# Side-chain replacements in a nanobody against the toxin RelG

The target is the toxin RelG from Actinomycetota: MGYTVRFTSTARRDLHKLPPRVLSAVIEFAFGDLAHEPHRVGKPLRRELTGLYSARRGPYRLLYRIDQGRSLVLIQRVDQIASR

The starting nanobody, numbered sequentially rather than by an antibody scheme: ELQLVESGGGLVQAGGSLTVSCAASGFTLNSKIMHWSRQAPGKERELVATILGEGFALYADTVKGRFTISRDNAKNTLYLQMNSLKPEDTAMYYCARLDSKRGAFYYWGQGTQVTVSG

Modelled complex:
Amino acid sequence: MGYTVRFTSTARRDLHKLPPRVLSAVIEFAFGDLAHEPHRVGKPLRRELTGLYSARRGPYRLLYRIDQGRSLVLIQRVDQIASR
Amino acid sequence: ELQLVESGGGLVQAGGSLTVSCAASGFTLNSKIMHWSRQAPGKERELVATILGEGFALYADTVKGRFTISRDNAKNTLYLQMNSLKPEDTAMYYCARLDSKRGAFYYWGQGTQVTVSG
């Protein structure tokens, strides 16, 4: 039993900017490990970002919320973090 | 039993258009995460396009603006419309379903060959 994963409109725009290799990796992570264990695969953020989680994988980072009552992970942003 | 059967491949001249199809049986395409991938000889399989459960489509940079992924739930069929074809689009095209229940793994079709000459 896992979480349903959705992307905000902002996150969808972020996805369109990714190189194919990174996009493929993001989709596999989002609908794999993230969907199954969203509390474990990321870290909760603090202060003005309380309620968000961050999961970092190689050249990208996801920012997301978890709605436990609806079994929903809502991805807010997808950032490339690779140098250069 | 789950099956994905690609069809519609063939030989087309550069600049031409072609639509490949993927008929699904044993499950309904509605709300599933579906991919088109391709593999040219001696190269790794690469993602071409994906359509998410809610219908949101994503494309590799190399095909963006030229290819369109879509599905027809009534026919239980996934499509890839390919326009402005280039010789570098030559590959075996595979339909795939991403199953996320216990991690990400794929159900794959047998592929359909697309050859772009010129």
């Amino acid at each position: 039993m896992g979480y349903t994963v959705r992307f905000t409109s902002t996150a969808r725009r972020d996805l369109h900017k990714l190189p194919p290799r990174v996009l493929s990796a993001v989709i596999e992570f989002a609908f794999g490990d993230l969907a199954h264990e969203p509390h474990r695969v990321g870290k909760p953020l603090r202060r003005e970002l309380t309620g968000l989680y961050s999961a970092r994988r190689g050249p990208y980072r996801l920012l997301y919320r978890i709605d436990q009552g609806r079994s929903l992970v809502l991805i807010q942003r997808v950032d490339q973090i690779a140098s250069r | 039993e789950l099956q994905l059967v690609e069809s519609g491949g063939g030989l087309v001249q550069a600049g031409g258009s072609l639509t490949v199809s993927c008929a699904a049986s044993g499950f309904t395409l509605n709300s599933k995460i579906m991919h088109w991938s391709r593999q040219a000889p001696g190269k790794e399989r690469e993602l071409v396009a994906t359509i998410l459960g809610e219908g949101f489509a994503l494309y590799a940079d190399t095909v963006k603006g030229r290819f369109t992924i879509s599905r027809d739930n009534a026919k239980n069929t996934l499509y890839l419309q390919m326009n402005s074809l280039k010789p570098e689009d030559t590959a075996m095209y595979y339909c795939a379903r991403l199953d996320s229940k216990r991690g990400a793994f794929y159900y794959w079709g047998q592929g359909t060959q697309v050859t772009v000459s010129g």

All structures here are computed, and every effect on binding is a prediction that no experiment has tested.

## Step 1: Ser100Ala

Ser100Ala, in CDR3, is predicted to boost binding greatly. The serine only grazes the target's Phe31 and His36, whereas alanine settles against Phe31, probably because a methyl group suits an aromatic surface better than a hydroxyl does. Elsewhere, the binder's His35 and Thr50 gain contact with target Ile27, and its Glu44 forms a salt bridge with target Arg21. This variant becomes the incumbent, the design on which the next replacement is made.

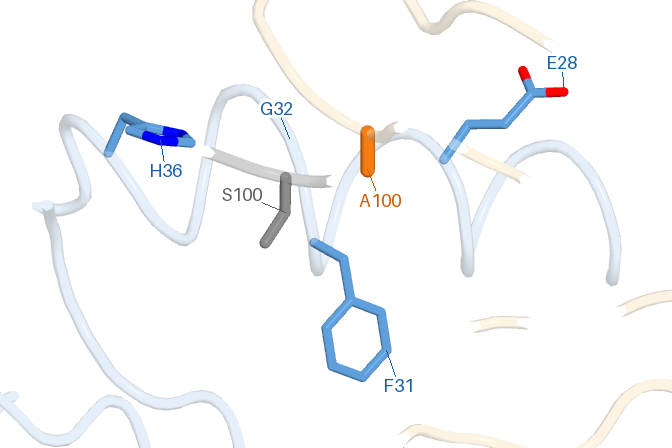
Ser100Ala, with the old side chain in gray, the new one in orange, and target Glu28, Phe31, Gly32 and His36 in blue. The close-ups each come from a single predicted structure, whose polar contacts are dashed; only those that persist from model to model count as bonds in the text.

## Step 2: Phe105Lys

Phe105Lys is expected to leave binding essentially unchanged. Neither side chain at this CDR3 position keeps in contact with RelG, which may be why trading an aromatic ring for a charge matters so little. The incumbent stays.

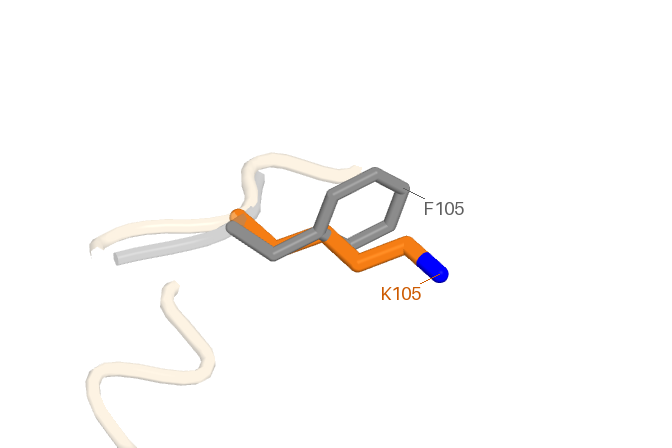
Phe105Lys, with no target residue near enough to draw.

## Step 3: Ile33Asn/Leu52Trp/Tyr106Arg

Ile33Asn/Leu52Trp/Tyr106Arg is expected to hurt badly. In CDR1, Asn33 still meets target Phe31, and in CDR2, Trp52 reaches beyond Phe31 to target Phe7 and Leu15. In CDR3, however, Arg106 loses the tyrosine's hydrogen bond and packing with target Glu28.

The nanobody also shifts. Its Glu54 pairs with target Arg12 and its Leu98 meets Phe31, but its His35 and Thr50 leave target Ile27, and its Glu46 leaves target Pro20. The bulky tryptophan may force this movement, though no replacement is isolated. None is kept.

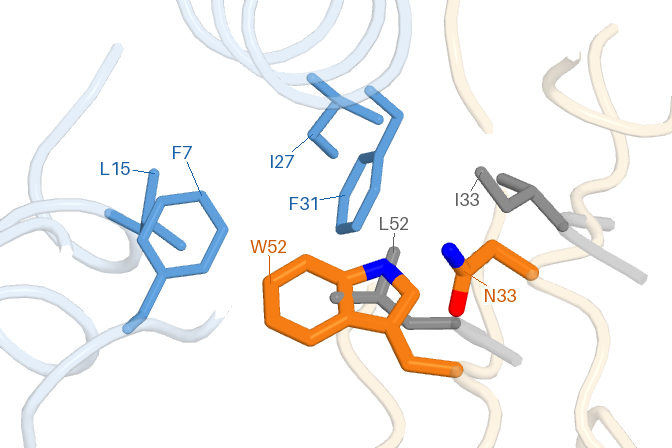
Leu52Trp and Ile33Asn beside target Phe7, Leu15, Ile27 and Phe31.

## Step 4: Leu98Glu/Arg102Ile

The CDR3 pair Leu98Glu/Arg102Ile is predicted to diminish binding sharply and is dropped. In the incumbent, Leu98 rests against target Glu28, while Arg102 has no lasting partner. The variant cannot be placed reliably on RelG, so its contacts are unknown. Repulsion between the new glutamate and Glu28 is a plausible cause.

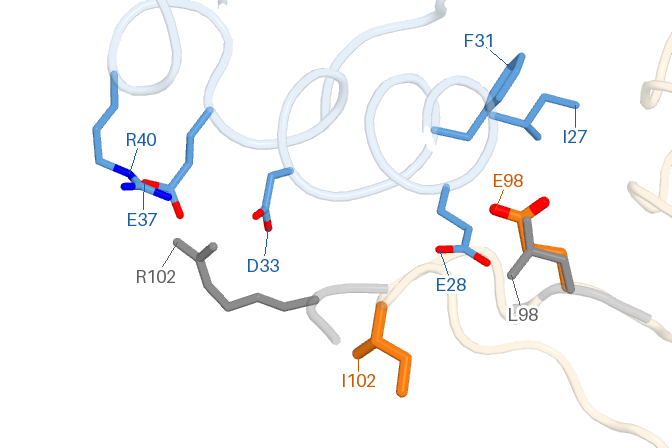
Leu98Glu/Arg102Ile overlaid on the incumbent's pose, near target Ile27, Glu28, Phe31, Asp33, Glu37 and Arg40.

## Step 5: Leu52Asp

On its own, Leu52Asp is expected to hurt severely. The leucine lies against target Phe31, and with aspartate no dependable binding arrangement emerges. A carboxylate is costly to strip of water, and this nonpolar patch probably offers nothing in return. The incumbent keeps Leu52.

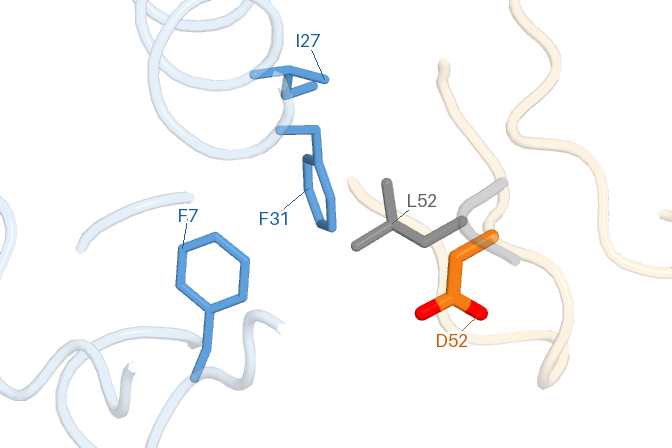
Leu52Asp superimposed on the incumbent's pose, with target Phe7, Ile27 and Phe31.

## Step 6: Ala57Ile/Leu58Phe/Ala100Pro

Ala57Ile/Leu58Phe/Ala100Pro is predicted to diminish binding greatly. In the incumbent's CDR2, Ala57 brushes target His16 and Leu58 nestles among target Leu15, His16 and Leu23, while its Ala100 sits on target Phe31. The variant's placement is uncertain. Phenylalanine may be too large for its site, or proline may distort CDR3, but these effects cannot be separated. The set is discarded.

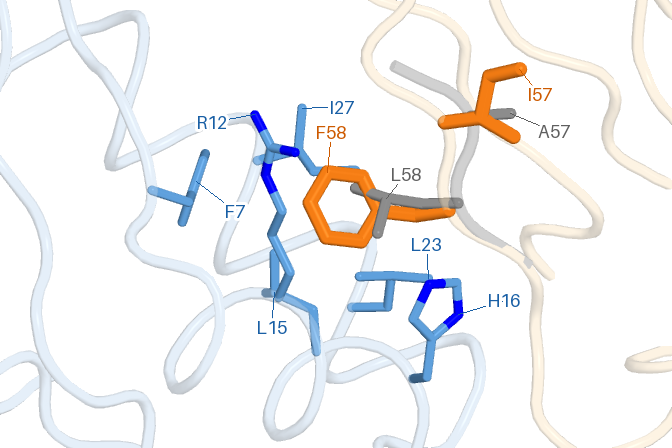
Leu58Phe and Ala57Ile laid over the incumbent's pose, near target Arg12, Leu15, His16, Leu23 and Ile27.

## Step 7: Ser31Asn/Phe56Met

Together, Ser31Asn/Phe56Met are expected to hurt a great deal, so the incumbent stands. The binder's Ser31, in CDR1, has no stable contact, whereas its Phe56, in CDR2, lies along target Arg12. Losing a ring that can pack against arginine is the more obvious suspect, but without a trustworthy model of the variant, an effect of Asn31 remains possible.

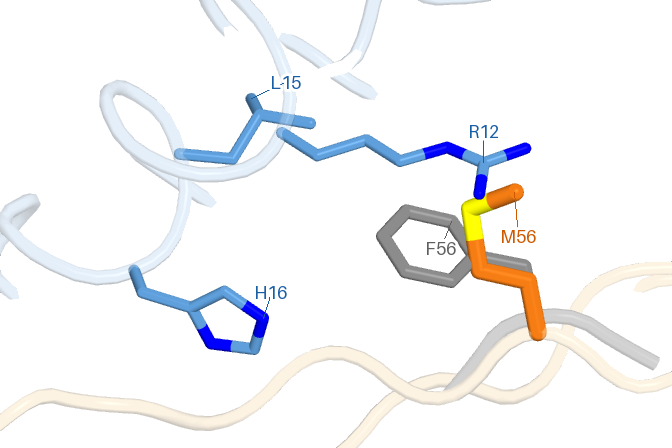
Phe56Met on the incumbent's pose, with target Arg12, Leu15 and His16.

## Step 8: Glu54Asp/Ala57Pro/Phe105Lys

Glu54Asp/Ala57Pro/Phe105Lys is expected to help, and all three replacements enter the incumbent. In CDR2, Asp54 just reaches target Arg6, where glutamate had no regular partner, and Pro57 skims target His16 as alanine did. Lys105 stays clear of RelG, and the binder's Leu58 loses touch with target Leu23.

These contacts do not explain the gain. Since Phe105Lys alone is neutral in step 2, the CDR2 replacements are the likelier source, perhaps through proline stiffening the backbone.

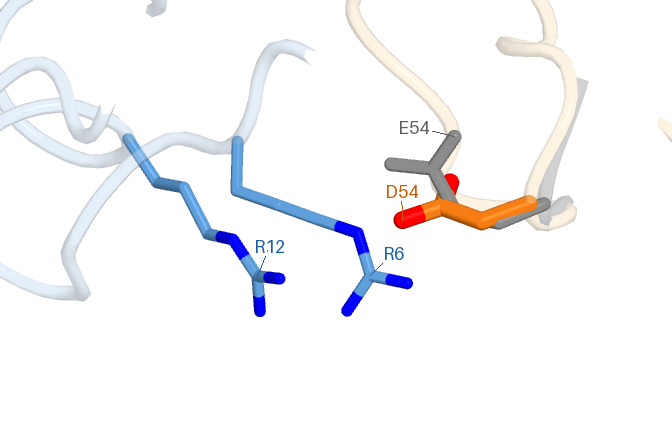
Glu54Asp near target Arg6 and Arg12.

## Step 9: Ile33Met/Phe56Asp/Ala104Lys

Binding is predicted to diminish steeply with Ile33Met/Phe56Asp/Ala104Lys. The incumbent's Ile33, Phe56 and CDR3 residue Ala104 contact target Phe31, Arg12 and Glu28, respectively. Aspartate near arginine and lysine near glutamate look complementary on paper, yet no convincing complex results. Lost packing may outweigh any charge attraction, and the set is not carried forward.

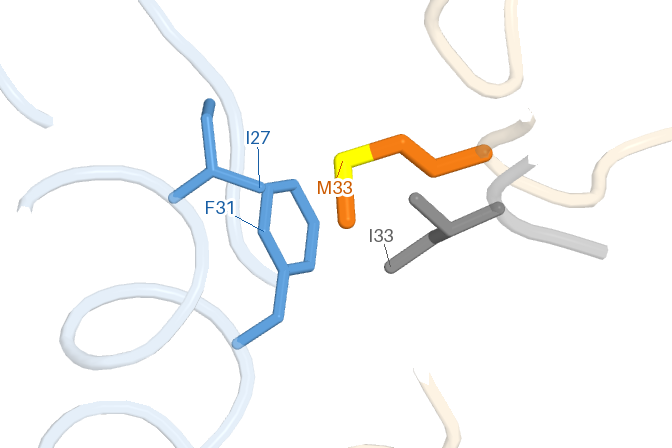
Ile33Met beside target Ile27 and Phe31.

## Step 10: Phe56Asp/Tyr106Glu

Phe56Asp/Tyr106Glu is expected to hurt heavily and is set aside. It removes the ring lying on target Arg12 and the tyrosine that hydrogen-bonds to target Glu28, leaving the binding geometry unresolved. Beyond the loss of aromatic surface, the binder's new Glu106 would probably be repelled by Glu28.

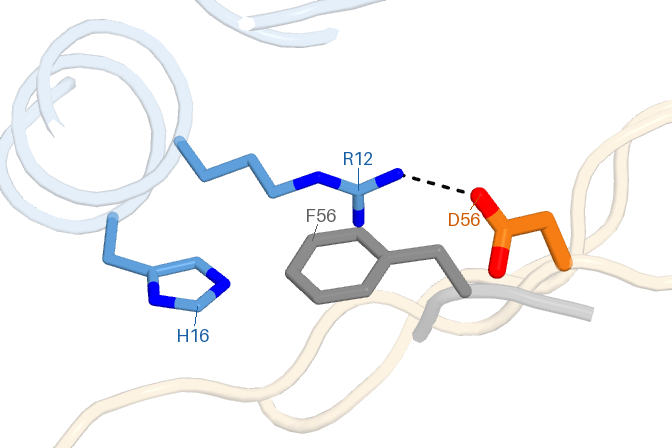
Phe56Asp with target Arg12 and His16.

## Step 11: Lys101Arg

Lys101Arg is predicted to make no appreciable difference to binding. Both residues at this CDR3 position lean on target His36, so one long, positively charged side chain seems to serve as well as the other. The incumbent retains lysine.

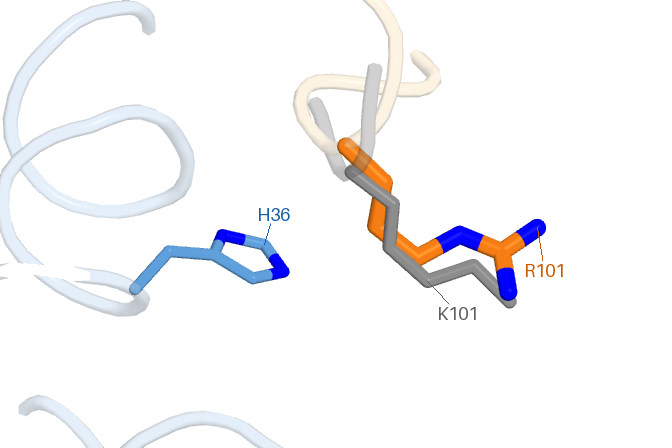
Lys101Arg next to target His36.

## Step 12: Leu52Phe

Leu52Phe is predicted to diminish binding drastically. The incumbent's leucine fits against target Phe7 and Phe31, but the phenylalanine variant finds no well-defined position on RelG. Taken with the aspartate and tryptophan variants, this suggests that the site requires a particular shape as well as nonpolar character. Leucine stays.

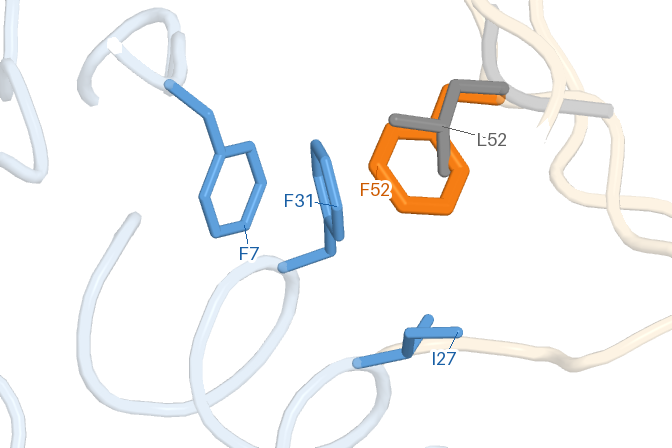
Leu52Phe among target Phe7, Ile27 and Phe31.

## Step 13: Phe56Leu/Leu58Val

Phe56Leu/Leu58Val is predicted to boost binding and becomes the incumbent. Leu56 preserves the packing on target Arg12, so a ring is not essential there. Where Leu58 touched target Leu15 and Ile27, valine meets Leu15, His16 and Leu23, and the binder's framework residue Asp61 gains contact with target Lys17. The smaller side chains may let CDR2 seat more snugly, though the credit belongs to the pair.

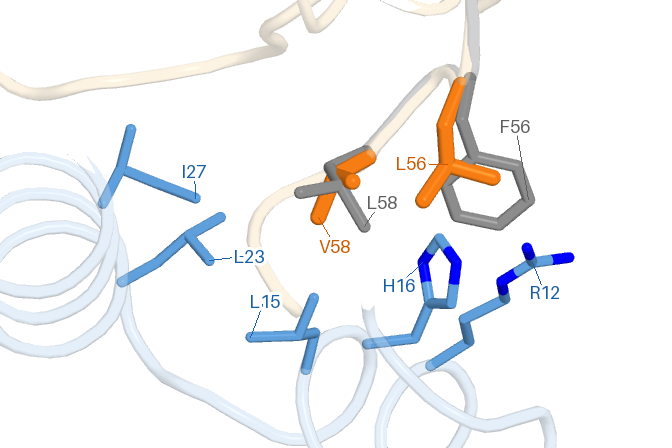
Phe56Leu/Leu58Val with target Arg12, Leu15, His16, Leu23 and Ile27.

## Step 14: Tyr59Phe/Ala100Gly

Tyr59Phe/Ala100Gly is expected to hurt badly, and neither replacement is kept. In CDR2, Phe59 maintains the packing on target His16 and adds a backbone hydrogen bond to it. Gly100, however, only skirts target Phe31, Gly32 and His36, and the binder's Asp61 parts from target Lys17. Losing alanine's methyl group against Phe31, perhaps with a looser CDR3, would agree with step 1, although Tyr59Phe may contribute.

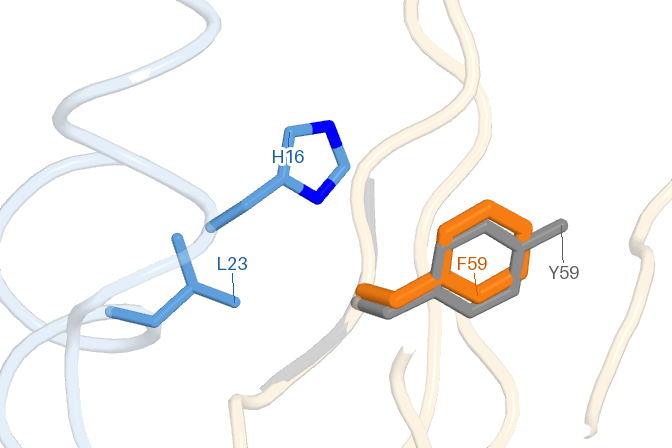
Tyr59Phe beside target His16 and Leu23.

## Step 15: Ile33Trp/His35Lys/Tyr106Asn

With Ile33Trp/His35Lys/Tyr106Asn, binding is predicted to diminish greatly. The incumbent's Ile33 contacts target Phe31, its CDR1 neighbor His35 lightly touches target Ile27, and its Tyr106 bonds to target Glu28. The variant yields no credible complex. Crowding at Phe31, a charge beside Ile27 and a side chain too short to reach Glu28 could each be responsible. The incumbent is unchanged.

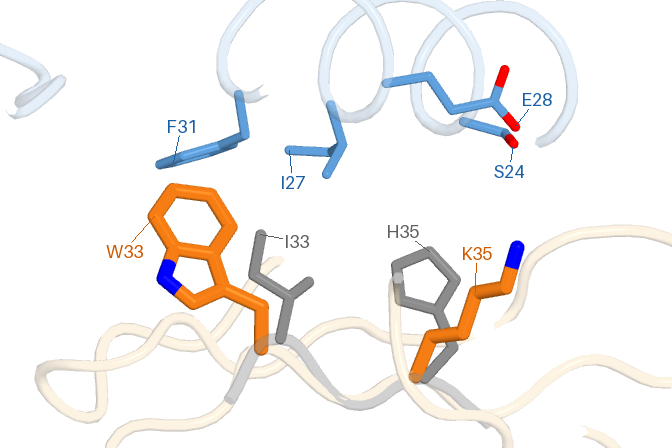
Ile33Trp and His35Lys overlaid on the incumbent's pose, with target Ser24, Ile27, Glu28 and Phe31.

## Step 16: Val58Asn

The single replacement Val58Asn is expected to hurt severely. Valine tucks against target Leu15, His16 and Leu23, while the asparagine variant cannot be positioned with any certainty. The two residues are similar in size, so the likely problem is a polar amide facing the target's leucines. Valine is retained.

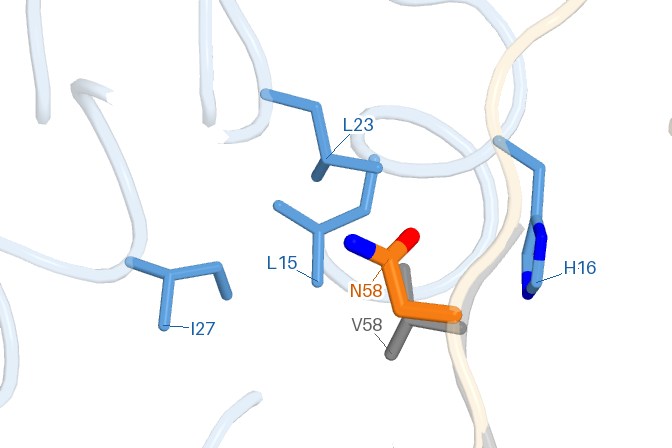
Val58Asn placed on the incumbent's pose, among target Leu15, His16, Leu23 and Ile27.

## Step 17: Pro57Thr

Pro57Thr is predicted to diminish binding, so proline stays. Both residues make only glancing contact with target His16, but with threonine the binder's Asp61 no longer rests on target Lys17. Proline may therefore act indirectly, holding the backbone in a shape that presents nearby residues well.

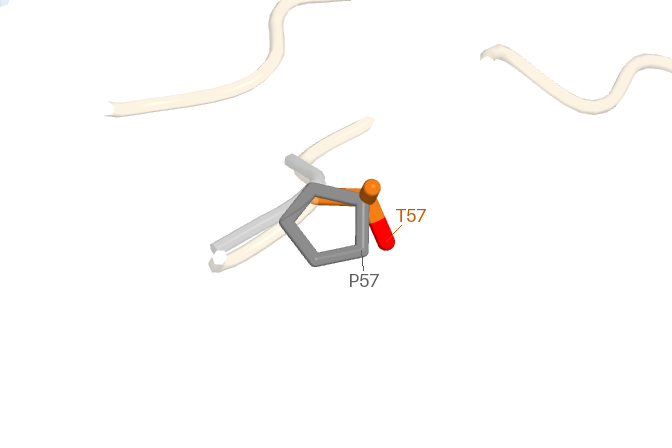
Pro57Thr, with no target residue close enough to be shown.

## Step 18: Leu52Ile/Leu56Ile/Leu98Val

Leu52Ile/Leu56Ile/Leu98Val is expected to hurt greatly and is rejected. The incumbent's Leu52 contacts target Phe7, Ile27 and Phe31, its Leu56 contacts target Arg12, and its Leu98 contacts target Glu28. The variant has no reliable binding mode. All the new residues are nonpolar but branch at the beta carbon, which may spoil their fit or the local backbone shape. Which one matters most is unknown.

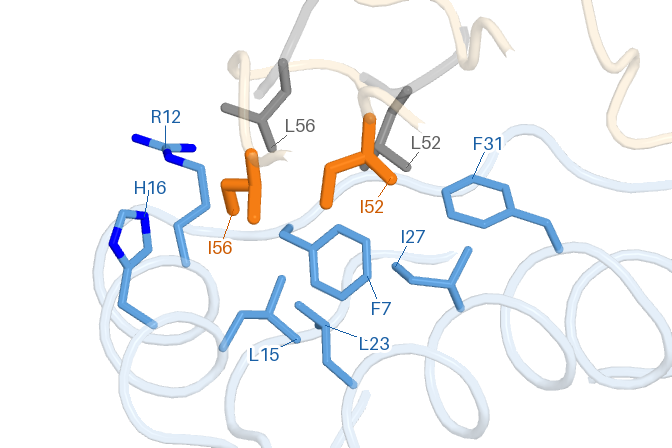
Leu52Ile and Leu56Ile near target Phe7, Arg12, Leu15, Ile27 and Phe31.

## The final design and what RelG wants from a binder

The best design of the series is the incumbent from step 13, which carries Glu54Asp/Phe56Leu/Ala57Pro/Leu58Val/Ser100Ala/Phe105Lys and is predicted to bind far better than the start.

Its sequence: ELQLVESGGGLVQAGGSLTVSCAASGFTLNSKIMHWSRQAPGKERELVATILGDGLPVYADTVKGRFTISRDNAKNTLYLQMNSLKPEDTAMYYCARLDAKRGAKYYWGQGTQVTVSG

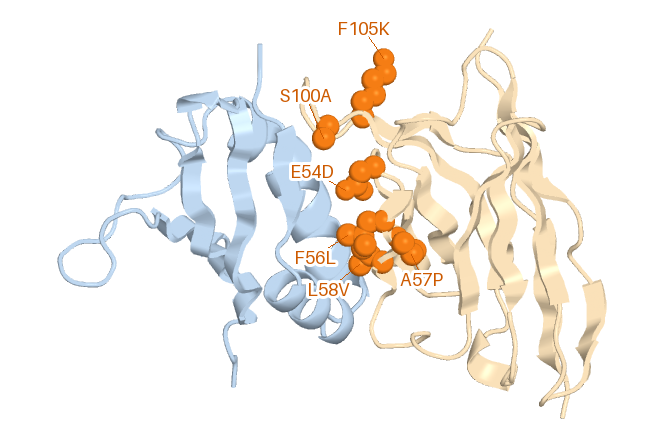
The whole final complex, with RelG in pale blue, the nanobody in pale orange, and side chains that differ from the start as orange spheres.

The predictions favor modest, closely fitting nonpolar side chains against RelG's helices. Around target Phe31, that means the binder's Ile33, Leu52 and Ala100, with the clearest evidence for the last two. Along target Arg12, Leu15, His16 and Leu23, they favor Leu56 together with Val58, and proline between them.

Target Glu28 is best met by the binder's hydrogen-bonding Tyr106, with uncharged Leu98 and Ala104 alongside, although these are only varied in combinations. The nanobody's framework extends the interface: Glu46, Ala60 and Thr62 gather at target Pro20, Leu47 covers target Leu23 and Ser24, and Asp61 makes a backbone-to-backbone hydrogen bond with target Leu18. Binder position 105 tolerates phenylalanine or lysine, and 101 lysine or arginine.

The predictions argue against charge or aromatic bulk at binder position 52, a polar side chain at 58, threonine at 57 and serine at 100. Less directly, they disfavor glycine or proline at 100 and acidic residues at 56, 98 or 106. Even swaps among nonpolar residues call for care, since shape appears to count as much as hydrophobicity on this surface.